# Fitting a helical minibinder to a cyclophilin-like domain

How can a small helical protein grip a surface that mixes oily and polar groups? The target, a cyclophilin TM1367-like domain-containing protein from an unclassified Desulfotomaculum, presents aromatic rings on strands beside loops bearing hydrophobic side chains, acids and backbone hydrogen-bonding groups. A binder must cover the nonpolar surface without stranding polar atoms.

Target sequence: MKIIIESGASSWQATINQTPTGQLIFEALPFKCTANRWGKEIYFIIPVAADLEPGSTNVVSKGDLGYWPTGNAFCIFFGATPISEGNKIVAASAVNIFGSIAGDLESLDQVADGDEIYVKKA

Starting binder sequence: SKYYIKRLKGPINLEEFTIAFMEFADFVKAGDRAEARKALRFLLPRRKKTSGISPVELKYLERAERELLQ

Folding the sequences together gives this model.
């Protein structure tokens, strides 16, 4: 399932997987949200509730889209967080991996705290 | 968000604990030892009163207690 993530003049394509969380998020699109930064992670609150799934993890990969159930947050991981060690990207809490973002991951670094994020079906 | 911990009063829930933890980690990463110690002193007693804290957060706080508070 293909989506578009937008902020300012930039956009990124992403793919949502077949997990229960992925299906719920895709069906709830579009979102207009306010970004938060935590190192090389962008996260924002979305109107979706989902529980942790068996595939949940604290250690993620560059380009992963994660969902944090406790904070109802859509998370974009594109590099080290403040608690990451070595080559591992470490989230504060376990997330459901529900997709991956494509393209120039380094350009995500333009997104700052308080920036508007728009997410829609492709 | 800057100074999230200072807006928290009394008992906190799991979401609030995790966001406060993330702010603490930001202070550590920035080398702001004074603010890191304040945040750590806020979080440590709340470990026992907040259910469901990630093992990652708990391990990080245990190490930080030894390094920042001795």
């Amino acid at each position: 399932m293909k989506i578009i993530i937008e902020s300012g003049a930039s956009s990124w394509q992403a793919t949502i997987n077949q997990t229960p969380t992925g299906q719920l998020i895709f069906e709830a699109l579009p979102f207009k949200c306010t970004a938060n930064r935590w190192g090389k992670e962008i996260y924002f609150i979305i109107p979706v509730a989902a529980d942790l799934e068996p595939g949940s993890t604290n250690v993620v990969s560059k380009g992963d889209l994660g969902y944090w159930p406790t904070g109802n947050a859509f998370c974009i991981f594109f590099g080290a967080t403040p608690i990451s060690e070595g080559n591992k990207i470490v989230a504060a809490s376990a997330v459901n991996i529900f997709g991956s973002i494509a393209g120039d991951l380094e350009s995500l670094d333009q997104v700052a705290d308080g920036d508007e994020i728009y997410v829609k079906k492709a | 968000s800057k100074y999230y911990i200072k807006r928290l009063k009394g008992p906190i829930n799991l979401e609030e604990f995790t966001i406060a933890f993330m702010e603490f980690a930001d202070f550590v990463k920035a080398g702001d030892r004074a603010e890191a110690r304040k945040a750590l002193r806020f979080l440590l007693p709340r470990r026992k009163k907040t259910s469901g804290i990630s093992p990652v957060e708990l391990k990080y706080l245990e190490r930080a207690e030894r390094e920042l508070l001795q």

All structures and outcomes here come from prediction, not experiment. Each design is built on and compared with the reference, the best design so far. Mutations are always in the 70-residue binder.

## Helix 1 and the Trp38 region

Problem: Binder Asp26, in helix 1, only grazes target Trp38 and Pro82. What does Asp26→Ser do?

Solution: It is predicted to boost binding and becomes the reference. Ser26 hydrogen-bonds to Trp38, and binder Lys29 now rests against Pro82. A small, neutral hydroxyl may suit these rings better than a charge.

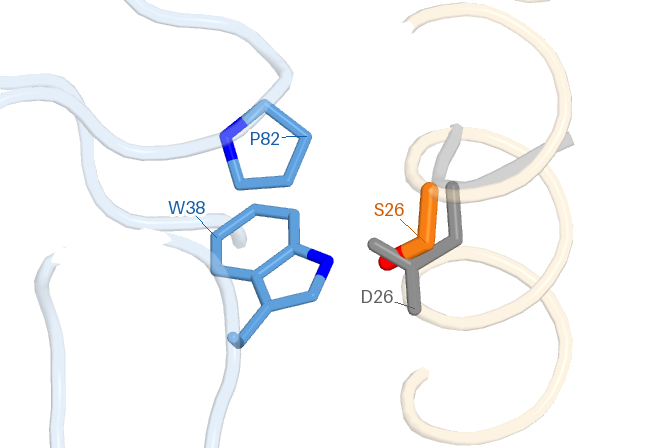
Asp26→Ser beside target Trp38 and Pro82, with the old side chain gray, the new one orange and target residues blue. Dashes in these pictures mark polar contacts in a single prediction; the text counts only contacts that most of the models share.

Problem: How does Ala25→Asn in helix 1 fare alongside Ser54→Ile in a loop?

Solution: The design is predicted to bind far worse, with no reliable pose. Ala25 lies just within reach of target Trp38, Pro82 and Ile83, where asparagine may be too large or polar. Isoleucine also lacks the hydroxyl that bonds Ser54 to the target's Ala92 backbone. Either could be responsible.

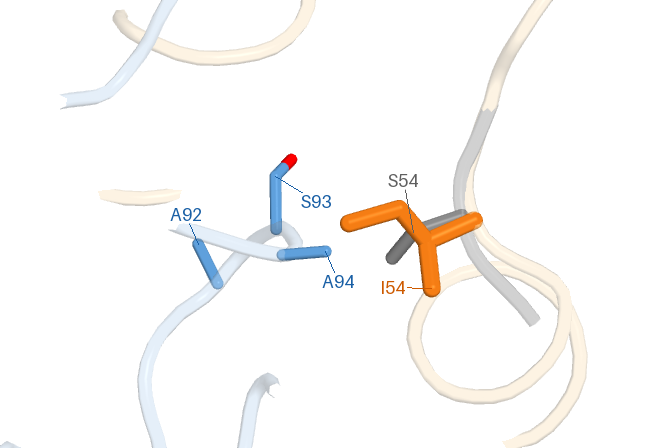
Ser54→Ile, overlaid on the earlier pose, near target Ala92, Ser93 and Ala94.

Problem: What happens with Met22→Val and Ala25→Tyr, both in helix 1?

Solution: Predicted binding falls sharply, and the model cannot place the binder confidently. Met22 lies against target Trp38, Tyr43 and Ala92 while its backbone hydrogen-bonds to Trp38. Valine may be too short to fill that space, or tyrosine too bulky at 25.

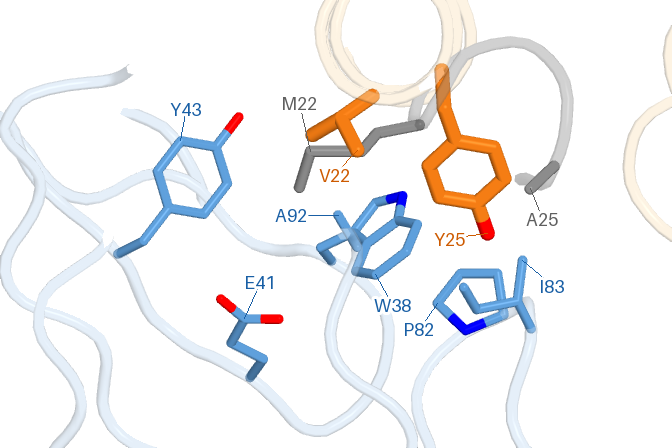
Met22→Val and Ala25→Tyr amid target Trp38, Glu41, Tyr43, Pro82, Ile83 and Ala92.

Problem: What follows from Ile5→Pro, in a loop, plus the reversal Ser26→Asp?

Solution: This design underperforms in silico. Neither residue at position 5 touches the target steadily. Asp26 hydrogen-bonds to target Trp38 here, so that bond alone cannot explain serine's advantage. Binder Lys29 loses target Pro82, which may matter more, though proline could also contribute.

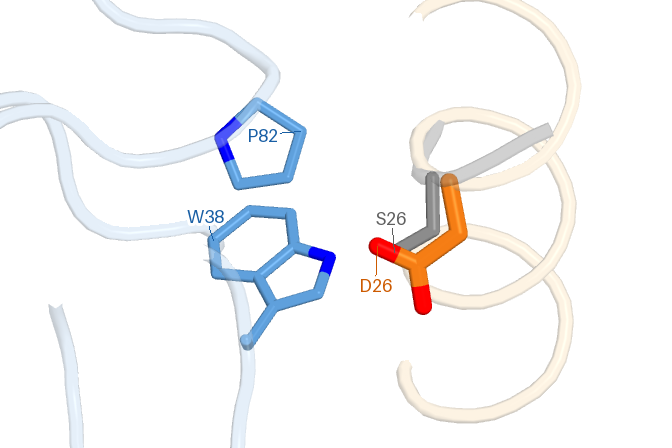
Ser26→Asp next to target Trp38 and Pro82.

## The Ile83 and Ala92 loops and the Thr70 edge

Problem: How do Phe21→Trp in helix 1 and Arg63→Thr in helix 3 affect the complex?

Solution: Together they are predicted to diminish binding greatly, leaving the pose uncertain. Phe21 contacts target Ile83 and Ala92, where tryptophan may not fit. Threonine also cannot reproduce Arg63's salt bridge with target Glu85. The two effects cannot be separated.

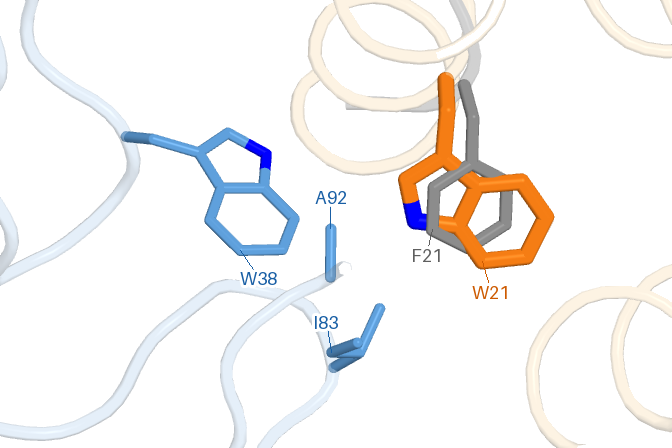
Phe21→Trp, overlaid on the earlier pose, near target Trp38, Ile83 and Ala92.

Problem: What about Phe21→Met with Glu57→Gln in helix 3?

Solution: The pair underperforms badly in silico, and no dependable pose emerges. Flexible methionine may replace the flat ring poorly against target Ile83 and Ala92. Glutamine could in principle keep Glu57's hydrogen bond to target Ser93, but neither mutation is tested alone.

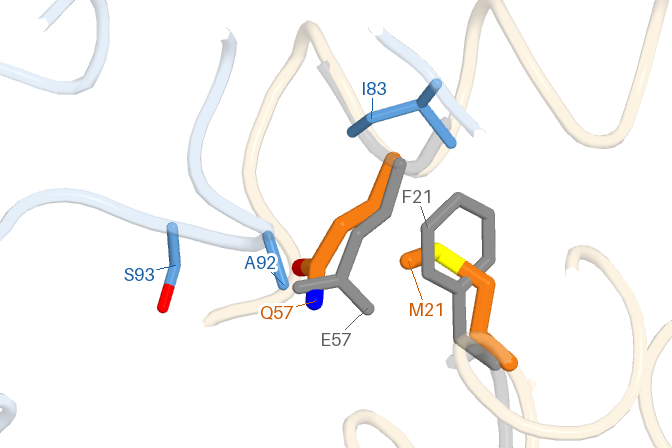
Phe21→Met and Glu57→Gln near target Ile83, Ala92 and Ser93.

Problem: What results from Glu15→Ala in helix 1 with Glu57→Ile?

Solution: The design is predicted to bind better and becomes the reference, retaining Ser26. Position 15 shifts its contact from target Gly71 to Thr70. Position 57 trades its hydrogen bond to target Ser93 for packing against Ala92, which binder Phe21 no longer touches. Added nonpolar contact or reduced negative charge could explain the gain, which belongs to the pair.

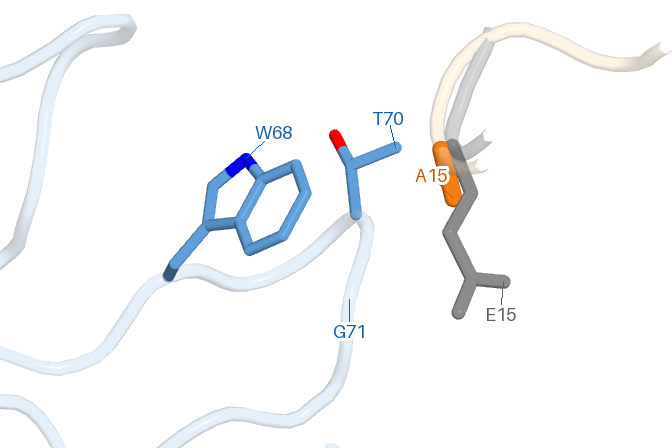
Glu15→Ala beside target Trp68, Thr70 and Gly71.

## Along the face of helix 1

Problem: How does the site respond to Ser26→Thr?

Solution: Predicted binding is essentially unchanged, so the reference keeps serine. Threonine's hydroxyl also bonds to target Trp38, and its extra methyl appears to be tolerated.

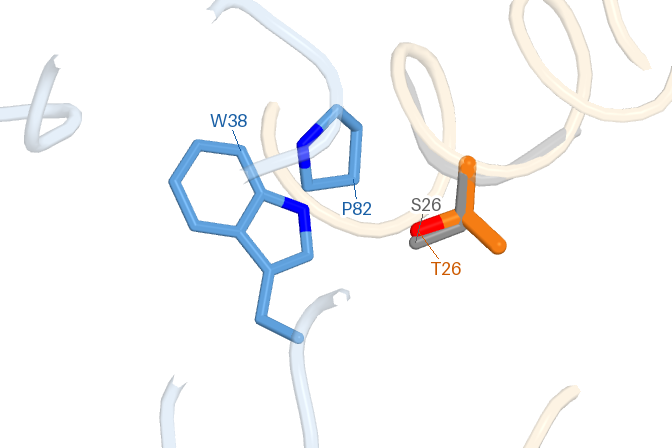
Ser26→Thr beside target Trp38 and Pro82.

Problem: What do Met22→Asp and, in helix 3, Tyr60→Trp do together?

Solution: They are predicted to diminish binding severely, with no settled pose. Aspartate would put a short acid against target Trp38 and Tyr43, near the like-charged Glu41. Tryptophan enlarges the ring that meets target Ile83. This design alone cannot assign the loss.

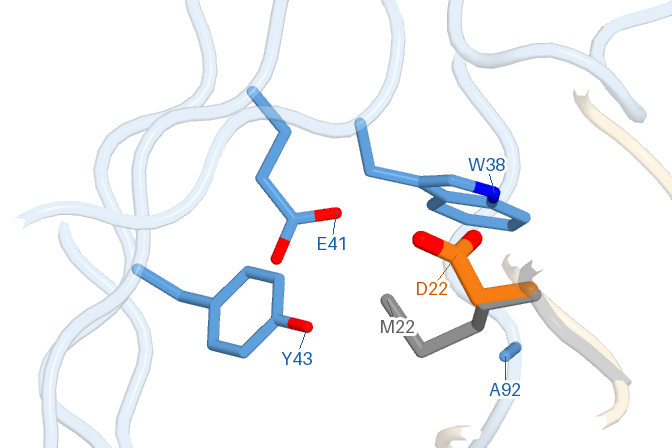
Met22→Asp, overlaid on the earlier pose, among target Trp38, Glu41, Tyr43 and Ala92.

Problem: How does Met22→Lys with Ile57→Val compare?

Solution: It performs about level with the reference in silico and is not carried forward. Lysine's long hydrocarbon stem keeps methionine's packing, the backbone hydrogen bond survives, and its charged tip adds a salt bridge to target Glu41. Val57 still meets target Ala92. Binder Val56 gains contact with target Ile83, while Ser54 stops packing against target Ser93, so gains and losses may cancel.

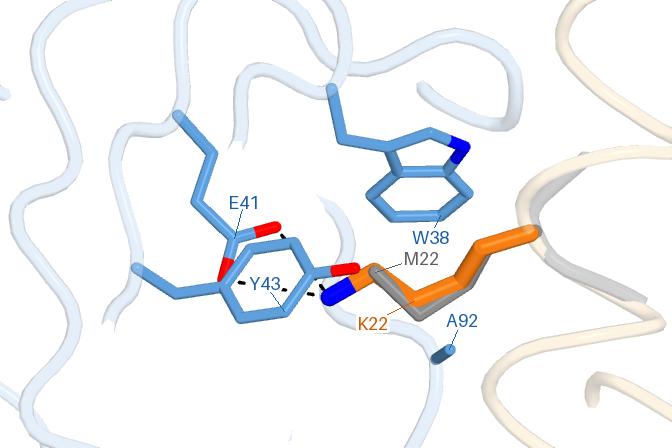
Met22→Lys among target Trp38, Glu41, Tyr43 and Ala92.

Problem: What does Ala25→Leu do on its own?

Solution: It is predicted to bind much worse. Leucine does pack against target Trp38, Pro82 and Ile83, but binder Ser54 and Ile57 lose their hold on the target's Ala92–Ser93 loop, hydrogen bond included. The larger side chain probably acts as a wedge, gaining local contact at the expense of the overall fit.

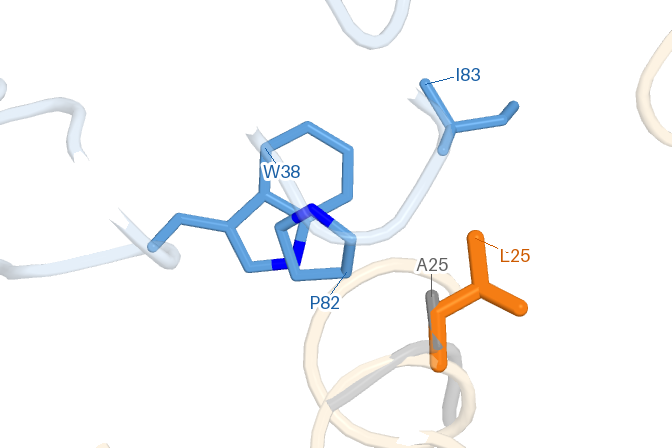
Ala25→Leu against target Trp38, Pro82 and Ile83.

Problem: What is the effect of Ala15→Lys?

Solution: Predicted binding stays about the same, and alanine remains. Lysine touches target Gly71 instead of Thr70, suggesting that this edge has room for a long, charged side chain without rewarding it.

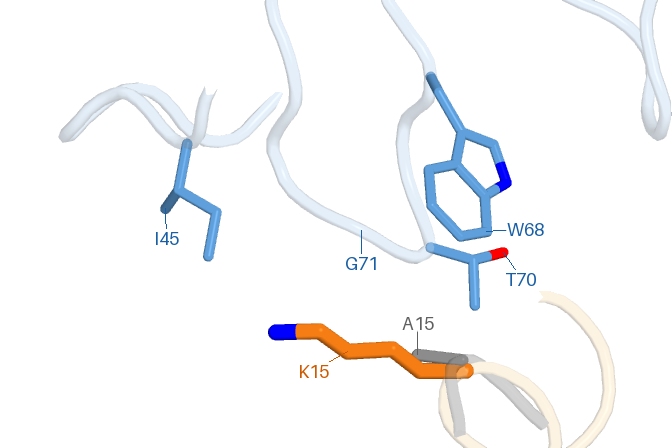
Ala15→Lys near target Ile45, Trp68, Thr70 and Gly71.

Problem: How does Ile19→Leu, in helix 1, combine with Ala25→Glu?

Solution: The design falls far below the reference in silico and has no trustworthy pose. Leucine reshapes the side chain that meets target Trp68, while glutamate brings bulk and charge toward Trp38, Pro82 and Ile83. Given the result for leucine at 25, glutamate is the likelier cause, though this is unproven.

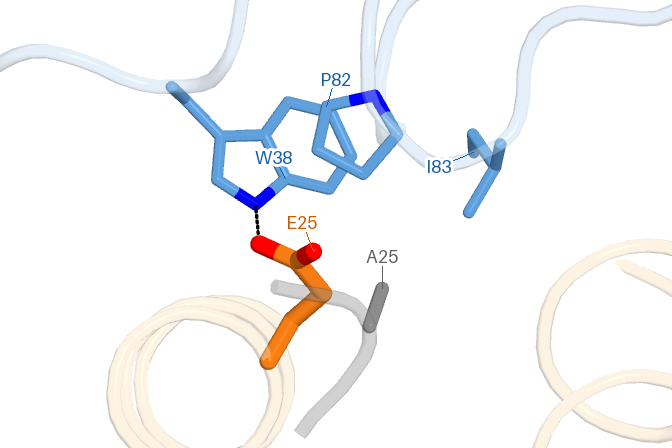
Ala25→Glu near target Trp38, Pro82 and Ile83.

## The binder's aromatic side chains

Problem: What changes with Phe24→Leu in helix 1?

Solution: Predicted binding hardly moves, and the reference stands. Neither side chain contacts the target consistently. Binder Phe21 regains target Ala92, without evident benefit.

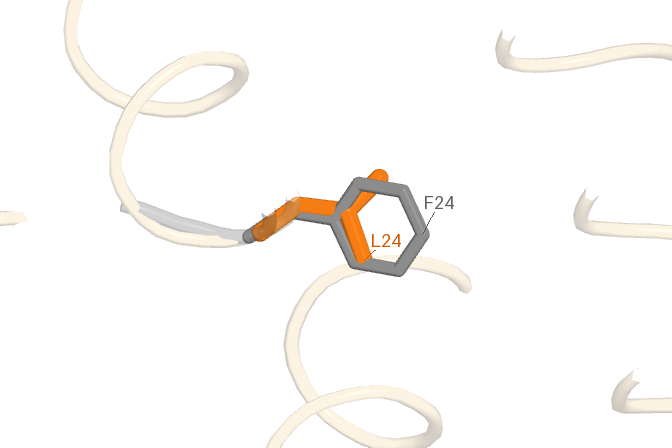
Phe24→Leu, with no target residue close enough to be drawn.

Problem: What does Tyr60→Trp do by itself?

Solution: It roughly matches the reference in silico and is not adopted. Either ring covers target Ile83, which binder Val56 now also touches. This tolerance points to Asp22 as the main cause of the loss when the two were paired.

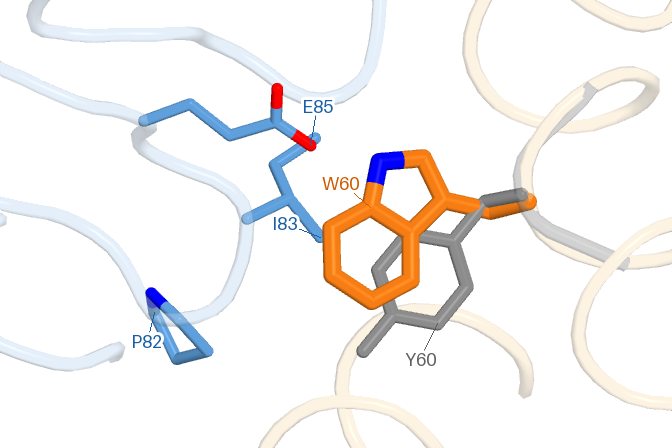
Tyr60→Trp near target Pro82, Ile83 and Glu85.

Problem: What does the added hydroxyl of Phe21→Tyr do?

Solution: It is predicted to diminish binding. Tyrosine only brushes target Ile83, and binder Ser54 and Ile57 lose their contacts with the target's Ala92–Ser93 loop. The hydroxyl may crowd a snug, nonpolar space and shift the binder.

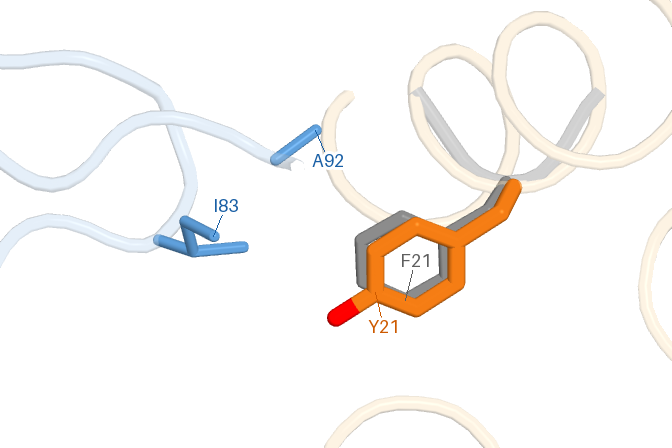
Phe21→Tyr near target Ile83 and Ala92.

## What the target wants

The best design carries Glu15→Ala, Asp26→Ser and Glu57→Ile. It is predicted to bind far better than the start, with a confidently modelled interface.

Final binder sequence: SKYYIKRLKGPINLAEFTIAFMEFASFVKAGDRAEARKALRFLLPRRKKTSGISPVILKYLERAERELLQ

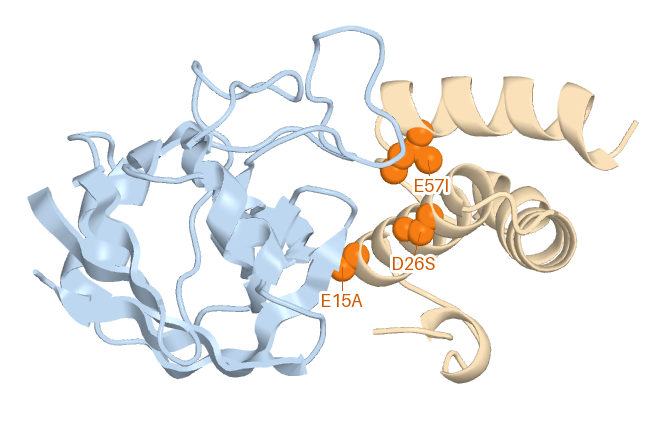
The final complex, with the target pale blue, the binder pale orange and side chains that differ from the start as orange spheres.

The predictions favor a closely fitted, largely nonpolar helix 1. Binder Leu14 and Ala15 meet target Thr70, Thr18 and Ile19 cover Trp68, and Phe21 meets Ile83. Position 22 suits a long side chain, methionine or lysine, against target Trp38, Tyr43 and Ala92. Position 25 is best left as alanine, and 26 suits a small hydroxyl for target Trp38, with binder Lys29 resting on Pro82.

Elsewhere, the favored design bonds Ser54 to the target's Ala92 backbone and sets a branched hydrophobe at 57 against the same residue. An aromatic ring at 60 covers target Ile83, Arg63 pairs with target Glu85, and the binder's Ser1 backbone bonds to target Asn36.

The predictions argue against bulk at 25, tyrosine at 21 and probably a short acid at 22. Other replacements at 21, and removal of Ser54 or Arg63, are suspect but appear only in pairs. Extra local contact is not favored when it costs the binder its hold on the Ala92–Ser93 loop.